The starting design was a nanobody that lay across a largely helical face of its target, carbonic anhydrase.

Target sequence: MNLEDYAEGNQLFKSYFKKNKESLLKLVTSGQSPKALFIGCSDSRVIPDLMVQSDPGDLFVIRNVGNFVPPYKPDEDFHATASGIEYAVSILKVKEVIICGHTHCGACSSLYEEIDDPSLIHTKKWLELGKSAKTSAILSLGVNAPKEELLRLTEKLSIMKQIDNLLTYPIIKARFEAGTLSIHGWYYDIETGNIDYYNAETCEFLPLKDLVQTSDNL

Starting design: EVQLVESGGGLVQPGGSLTLSCAASGFDVGDDANAWYRQAPGKKRELVAGIITTRWKVYMDSVKGRFTISRDNAKNSVYLQMNSLRAEDTAVYYCATVDDDPDGSSRSLSFLWGQGTLVTVSS

Computed backbone of the complex, before any changes:
């Protein structure tokens, strides 16, 4: 796709804008009020708003390599993921946080490779956030397990490790404990388009289509 | 330096209960995943239960509903509560974790095992 293709795509998008103009302009006058923060992978095959058919204003979206969440570290450095989390939770007051991993994650597969390239210093450091998911998958399946099974389990376990890191943020922990914030682990299958969610009662990822029944819980 | 020590094994009747303990030293159990494996005579070592996070626990199918893994970070210990024991549960039980960087290389992984504790279920 070249620059002329992008220009043509934008012209086609303006038909959507024209048809939805009143609601889109209302977001300007009222500001955004998303219900959910969505943390997903930067993988080009993962498109959060398309996956759930959301409209502009519905999701506050953070994307990074591997859908990782660094643990809370109140230092003086620049933190894109941490600042986005705080903005969504404290300023926009979202009610849901979704951490969405996916099948065939390049970040997760890279955990099984040695990275020596000095041009990848930040990438190498960033991938450390997935290291415990790799070791947990190996502990669960053994070192001789098929690579495909290790990778799929690593992707799922990473979602749960990132939720643990999310809960190190004081505002997240406070709102989660107060019941004013819900946290979800999702697993997107790039081969089928299906989303599974993590069910803490069964310790399993289950089809998202079945989630409606959990909203009626006792 | 780093060590896992199991205790609590013994002889028990079918239907009985035991609690296995795993005391860790040289690292914090809360920082990593922990698991119980078992090995019956003539068989390969197999995963029994694992605690990945407080919210993610795994169990082999034959022990679901009967065994419970837990962790006490203050005591730096991992536990396996075994209820409704059956003869096929007879094995040496090992506490395990994975050391992801034993020599400073990200490709060097090894299992850290305890010495094991024998559980015998016999009438």
């Amino acid at each position: 796709m070249n620059l002329e293709d992008y220009a043509e795509g934008n012209q086609l998008f303006k038909s959507y804008f024209k048809k939805n103009k009143e609601s889109l302009l209302k977001l300007v006058t009222s500001g955004q009020s998303p219900k959910a923060l969505f943390i997903g992978c930067s993988d080009s095959r993962v498109i959060p708003d398309l996956m759930v058919q959301s409209d502009p204003g519905d999701l506050f979206v953070i994307r990074n390599v591997g859908n990782f969440v660094p643990p809370y570290k109140p230092d003086e450095d620049f933190h894109a993921t941490a600042s986005g989390i705080e903005y969504a939770v404290s300023i926009l007051k979202v009610k849901e946080v979704i951490i969405c991993g996916h099948t065939h994650c390049g970040a997760c597969s890279s955990l099984y490779e040695e990275i020596d390239d000095p041009s990848l210093i930040h990438t190498k450091k960033w991938l450390e956030l997935g290291k415990s998911a790799k070791t947990s998958a190996i502990l669960s399946l053994g070192v001789n397990a098929p690579k495909e099974e290790l990778l799929r389990l690593t992707e799922k376990l990473s979602i749960m490790k990132q939720i643990d890191n999310l809960l190190t943020y004081p505002i997240i922990k406070a709102r989660f404990e107060a019941g004013t914030l819900s946290i979800h682990g999702w697993y997107y299958d790039i081969e089928t388009g299906n989303i599974d969610y993590y069910n803490a009662e069964t310790c399993e990822f289950l089809p998202l289509k079945d989630l409606v029944q959990t909203s009626d819980n006792l | 330096e780093v060590q896992l020590v199991e205790s609590g094994g013994g002889l028990v009747q079918p239907g009985g209960s035991l609690t296995l303990s795993c005391a860790a030293s040289g690292f914090d159990v809360g920082d990593d995943a922990n698991a119980w494996y078992r090995q019956a005579p003539g068989k390969k070592r197999e995963l029994v239960a694992g605690i990945i996070t407080t919210r993610w626990k795994v169990y082999m199918d034959s022990v679901k509903g009967r065994f419970t893994i837990s962790r006490d970070n203050a005591k730096n210990s991992v536990y396996l509560q075994m209820n409704s024991l059956r003869a096929e549960d007879t094995a040496v039980y090992y506490c395990a974790t994975v050391d992801d960087d034993p020599d400073g290389s990200s490709r060097s992984l090894s299992f850290l095992w305890g010495q094991g504790t024998l559980v015998t279920v016999s009438s």

The binder's CDR2 set Trp56 among the target's Lys156, Leu157, Met160, Tyr198 and Phe205, while CDR1, CDR3 and the framework gathered around the target helix bearing Thr135, Ser136, Ile138 and Leu139. All structures and binding effects here were inferred by computation, not observed. Numbering is sequential along each chain, following no antibody scheme. Edited residues belong to the binder and their partners to the target, and the parent is the best design so far.

The first mutant changed arginine 55 to tyrosine, tryptophan 56 to valine and threonine 97 to methionine. Arg55 had a backbone hydrogen bond to Tyr198, Trp56 filled its broad site, and Thr97 grazed Leu139. Predicted binding was on par with the parent's. Tyr55 kept the bond and reached Met160 and Leu167, perhaps offsetting Val56, which retained only Met160. Met97 found no lasting partner.

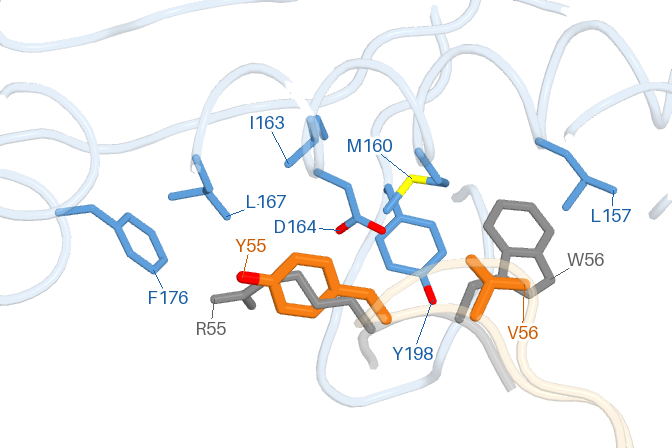
Arginine 55 to tyrosine and tryptophan 56 to valine, with old side chains gray, new ones orange, and target residues including Met160, Leu167 and Tyr198 blue. These views use one predicted model apiece and draw its polar contacts as dashes; a bond that most other predictions lack is treated as absent in the text.

Alanine 33 to valine enlarged a CDR1 residue resting on Ser136. Binding was expected to increase, and this mutant became the parent. Val33 lay against Ser132 and Thr135, suggesting that its added methyl groups filled spare room along the helix.

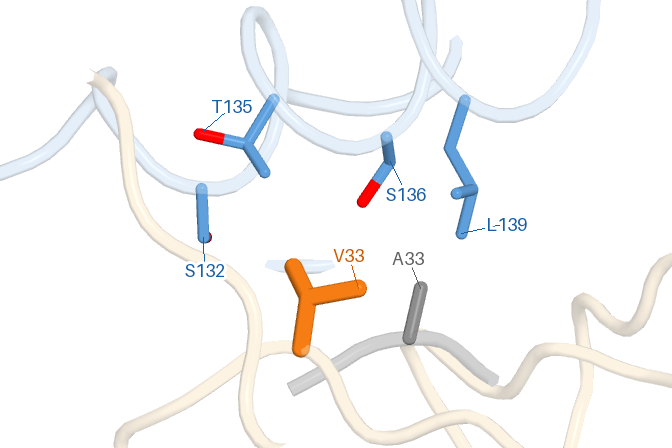
Alanine 33 to valine, beside target Ser132, Thr135 and Ser136.

Isoleucine 52 to threonine altered a CDR2 contact with Ser136. In a word, the prediction was neutral. Thr52 still touched Ser136, and new packing by binder Thr54 and Val58 may have balanced losses that included Arg55's backbone bond.

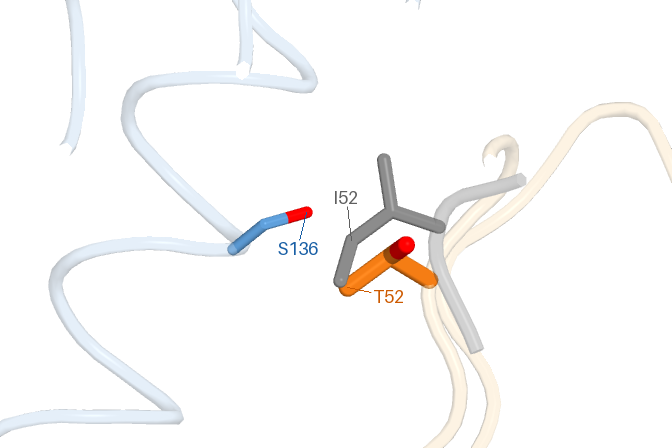
Isoleucine 52 to threonine, beside target Ser136.

Valine 98 to serine came with arginine 107 to valine, both in CDR3. Val98 had touched Thr135, while Arg107 lay against Val143 and Leu150 and hydrogen-bonded to the backbone of Val143 and Ala145. The computed effect was unfavorable. Val107 met Tyr112, Ile138, Val143 and Leu150 but made no such bonds, and Ser98 scarcely reached Thr135. Either loss could have been responsible.

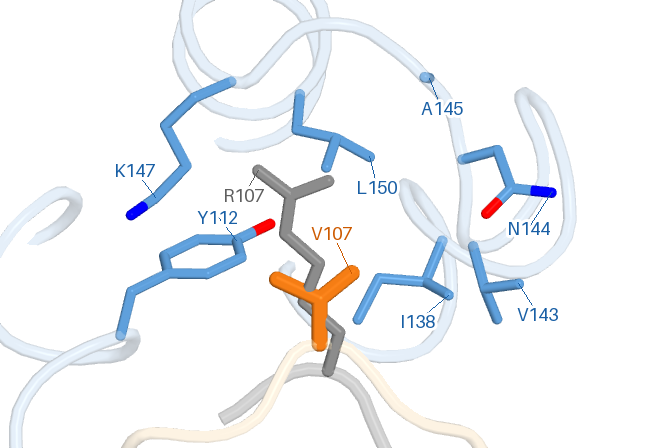
Arginine 107 to valine, among target Tyr112, Ile138, Val143 and Leu150.

Tryptophan 56 to serine and arginine 107 to proline replaced the ring lying on Leu157, Met160, Tyr198 and Phe205 and the side chain bonded to Val143 and Ala145. Per the model, the pair probably lowered affinity. Ser56 only brushed Leu157, and Pro107 touched Ile138 and Val143. Vacating the tryptophan's site without compensation was a plausible cause, though the proline may have contributed.

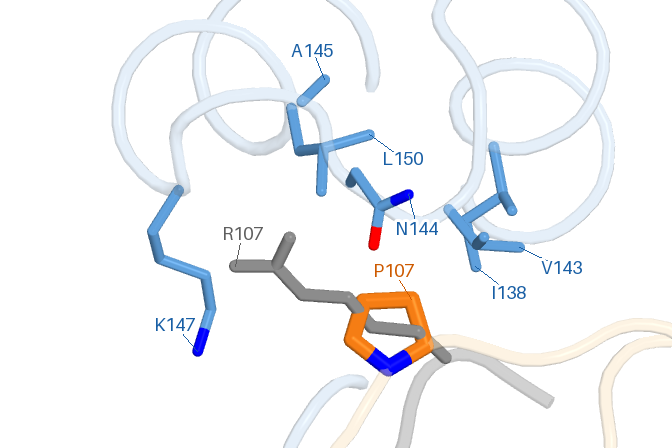
Arginine 107 to proline, near target Ile138 and Val143.

Serine 106 to asparagine changed a CDR3 residue that touched Tyr112 and bonded through its backbone to Lys134. Modelled binding matched the parent's. Asn106 kept both contacts and added a hydrogen bond to the Tyr112 backbone, which perhaps only repaid the cost of shedding water.

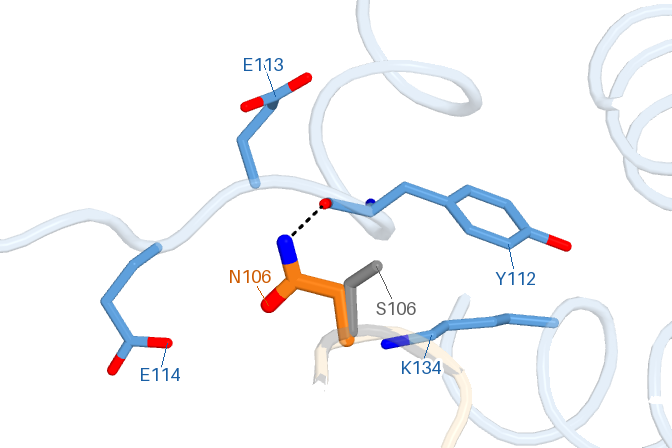
Serine 106 to asparagine, near target Tyr112 and Lys134.

Glycine 30 to serine, in CDR1, accompanied arginine 107 to histidine. The glycine's backbone had bonded to Lys161, and the arginine to Val143 and Ala145. Binding was expected to decrease. Ser30 hardly met Lys161, and His107 leaned on Tyr112 and Leu150, so hydrogen bonds lost at either site might have explained the decline.

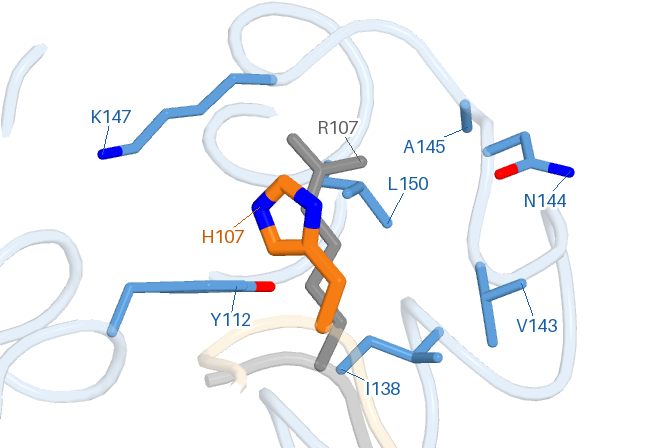
Arginine 107 to histidine, near target Tyr112, Val143 and Leu150.

Isoleucine 52 to leucine was paired with arginine 107 to isoleucine. In this parent Ile52 touched only Ser136, and Arg107 held Val143, Ala145 and Leu150. The predicted verdict was better, and both edits were carried forward. Leu52 spanned Ser136, Leu139 and Leu157, with a backbone bond to Ser136, while Ile107 nestled among Tyr112, Ile138, Val143 and Leu150. Wider nonpolar packing probably helped, but neither edit could be credited alone.

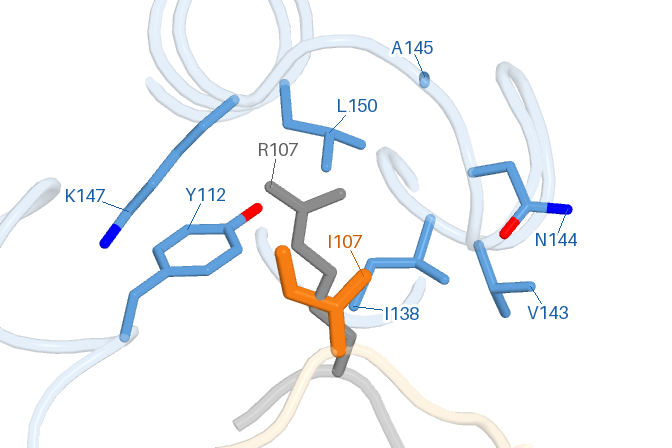
Arginine 107 to isoleucine, among target Tyr112, Ile138, Val143 and Leu150.

Another mutant combined valine 58 to isoleucine, aspartate 100 to proline and isoleucine 107 to threonine. Val58 had grazed Ser140, Asp100 had salt bridges to Lys131 and Lys134 and a backbone bond to Thr135, and Ile107 occupied its nonpolar patch. The computed effect was negligible. Pro100 kept only packing against Lys131, but Ile58 settled on Ser140 and Thr107 bonded to the Val143 backbone, so gains and losses may have cancelled.

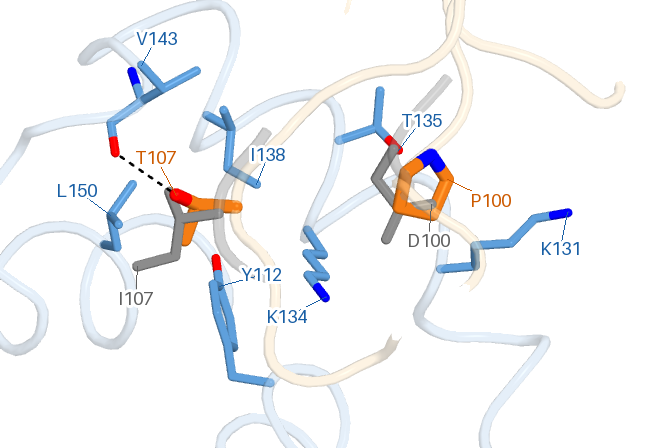
Isoleucine 107 to threonine and aspartate 100 to proline, with target Lys131, Lys134, Ile138 and Val143.

Leucine 109 to phenylalanine enlarged a CDR3 side chain seated on Thr135, Ile138 and Leu139. The model indicated a large loss of affinity. Phe109 touched Ile138 and Val143, and binder Asp100 lost its bonds to target Lys134 and Thr135. The ring was apparently too bulky for the leucine's seat and shifted the binder.

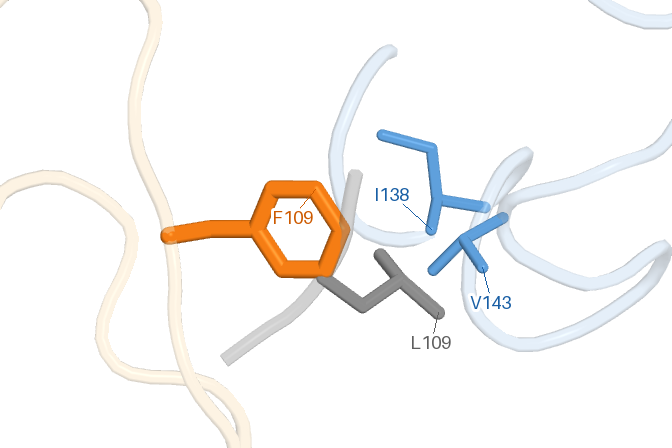
Leucine 109 to phenylalanine near target Ile138 and Val143, with the old binder overlaid on the new pose.

Threonine 53 to arginine, aspartate 103 to asparagine and serine 105 to arginine came together. Thr53 had rested on Met160, Asp103 sat near the like-charged Glu114, and Ser105 skimmed Tyr112, Glu113 and Glu114. Predicted binding was far weaker than the parent's. Asn103 removed a repulsion and Arg105 formed a salt bridge with Glu114, but Arg53, though bonded to Asn165, brought positive charge close to Lys161. That may have unsettled CDR2, where Leu52 and Thr54 both lost hydrogen bonds.

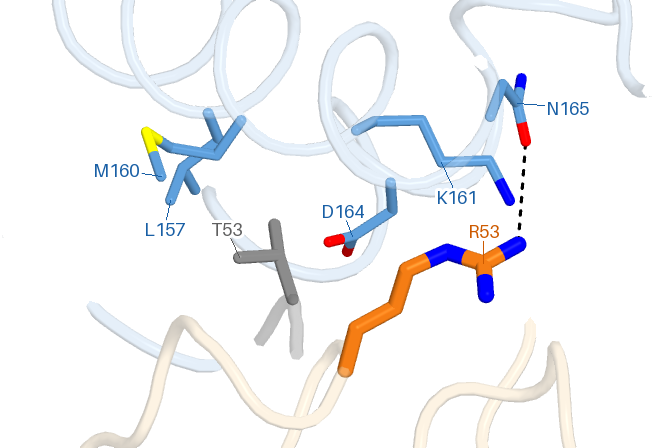
Threonine 53 to arginine, near target Met160, Lys161, Asp164 and Asn165.

Lysine 57 to arginine changed a CDR2 residue with no persistent partner. Binding was expected to stay level. Arg57 likewise stayed clear of the target, presumably leaving the interface undisturbed.

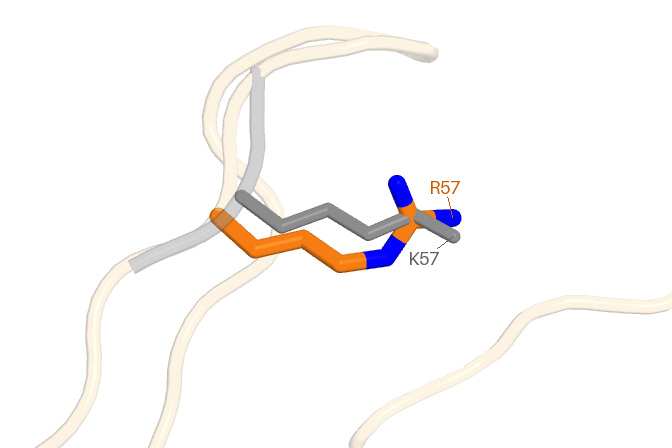
Lysine 57 to arginine, with no target residue near enough to draw.

Threonine 53 to alanine, threonine 54 to glutamate and valine 58 to isoleucine all fell in CDR2. Thr53 had touched Met160, Thr54 bonded to Asp164 through both side chain and backbone, and Val58 grazed Ser140. In short, the prediction was far better, and this mutant became the parent. Ala53 fitted against Met160 and Lys161, Glu54 kept only the backbone bond, and Ile58 reached Ser140. A closer fit may have helped, but these modest changes did not explain so large a gain or single out an edit.

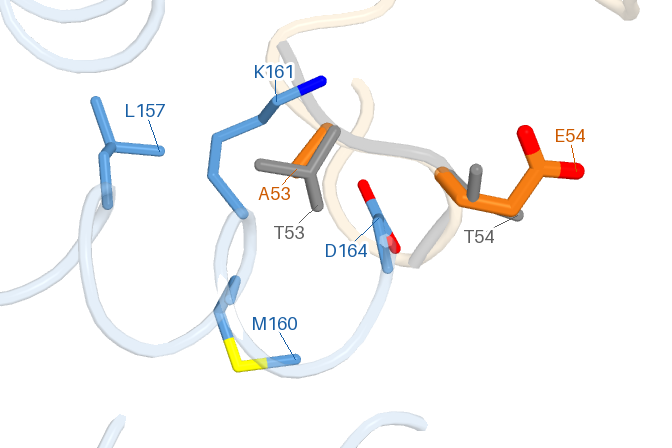
Threonine 53 to alanine and threonine 54 to glutamate, beside target Met160, Lys161 and Asp164.

Valine 33 to isoleucine was joined with leucine 52 to tyrosine. Val33 had covered Ser132, Thr135 and Ser136, and Leu52 had spanned Ser136, Leu139 and Leu157. The computed effect was strongly unfavorable. Ile33 kept the valine's partners, whereas Tyr52 retained only packing against Ser136, and binder Trp56 lost target Leu153 and Lys156. A poorly fitting ring seemed the likelier cause, though it was not tested alone.

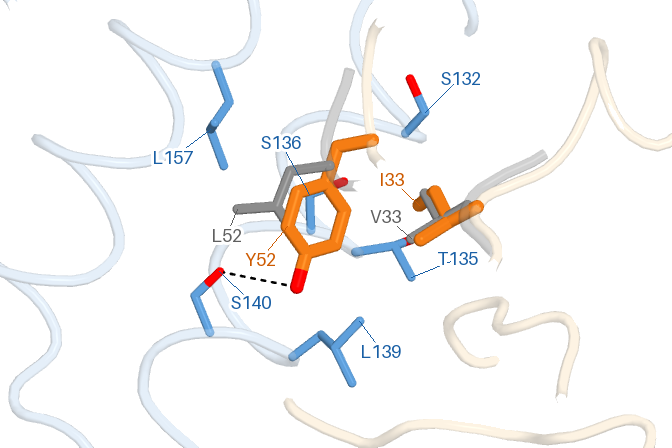
Leucine 52 to tyrosine and valine 33 to isoleucine, with target Ser132, Ser136, Leu139 and Leu157.

Serine 105 to asparagine and serine 106 to arginine altered glancing contacts, the former around Glu113 and the latter with Lys134. Per the model, affinity probably changed little. Asn105 bonded to the Glu114 backbone and Arg106 found no regular partner, suggesting that these side chains mattered little.

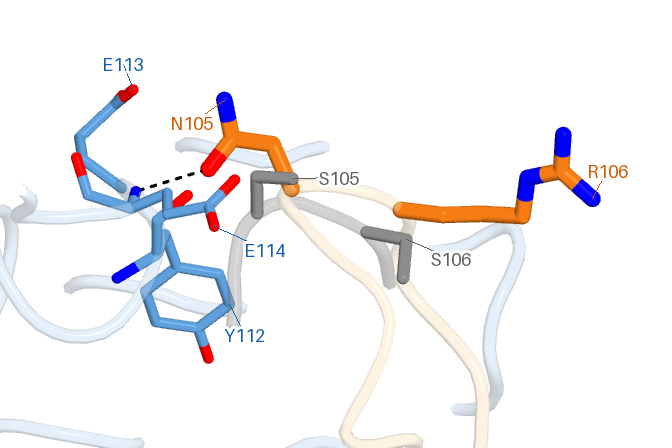
Serine 105 to asparagine and serine 106 to arginine, near target Tyr112, Glu113 and Glu114.

Glycine 104 to lysine added a side chain where the CDR3 backbone bonded to Lys134. Predicted binding was comparable to the parent's. Lys104 lost the bond and merely skirted Lys134 and the stretch from Leu111 to Glu114, probably leaving its charge in water.

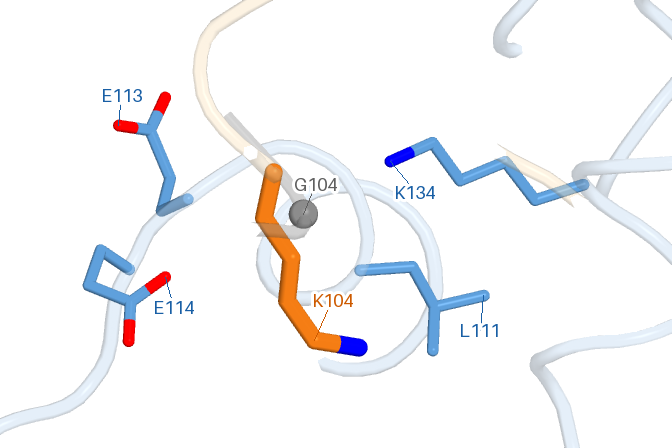
Glycine 104 to lysine, near target Leu111, Glu113, Glu114 and Lys134.

Leucine 52 to serine shortened the side chain spanning Ser136, Leu139 and Leu157. Binding was expected to fall sharply. Ser52 hydrogen-bonded to Ser136 but reached neither target leucine, implying that a polar bond could not replace the nonpolar bridge. Threonine may have been tolerated earlier because the isoleucine in that parent formed no such bridge.

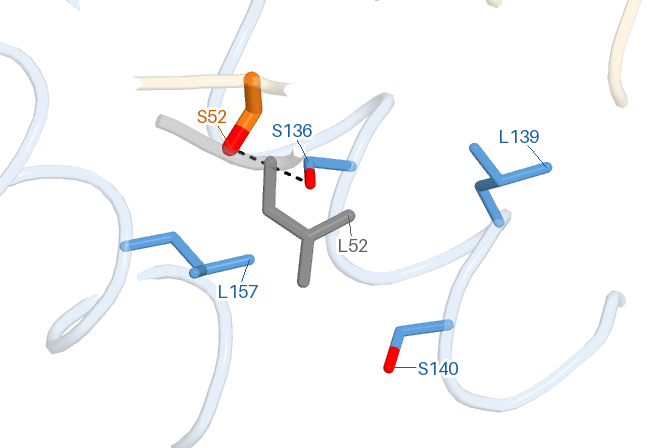
Leucine 52 to serine, beside target Ser136, Leu139 and Leu157.

The best design carried Val33, Leu52, Ala53, Glu54, Ile58 and Ile107. It was predicted to bind far better than the start, with a confidently modelled interface.

Final design: EVQLVESGGGLVQPGGSLTLSCAASGFDVGDDVNAWYRQAPGKKRELVAGILAERWKIYMDSVKGRFTISRDNAKNSVYLQMNSLRAEDTAVYYCATVDDDPDGSSISLSFLWGQGTLVTVSS

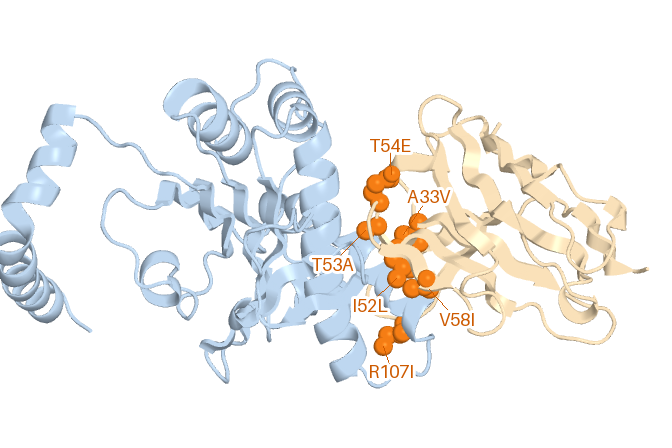
The whole final complex, with the target pale blue, the binder pale orange and side chains that differ from the start as orange spheres.

For this target, the predictions favored nonpolar side chains of well-matched size. Along the target helix from Ser132 to Ser140, that meant valine at binder position 33, leucine at 109, and leucine at 52 reaching across to target Leu157. On either side, binder Trp56 covered the patch around target Met160 and Phe205, and binder Ile107 the patch around target Ile138 and Leu150. Binder Ala53, Glu54 and Ile58 were favored as a group, with CDR2 backbone bonds to target Asp164 and Tyr198 preserved.

The predictions argued against serine at binder position 52 and phenylalanine at 109. Less certainly, since other edits came with them, they disfavored tyrosine at 52, arginine at 53, and shrinking Trp56 without replacing its packing. Extra polar contacts from binder positions 105 and 106 brought no predicted gain.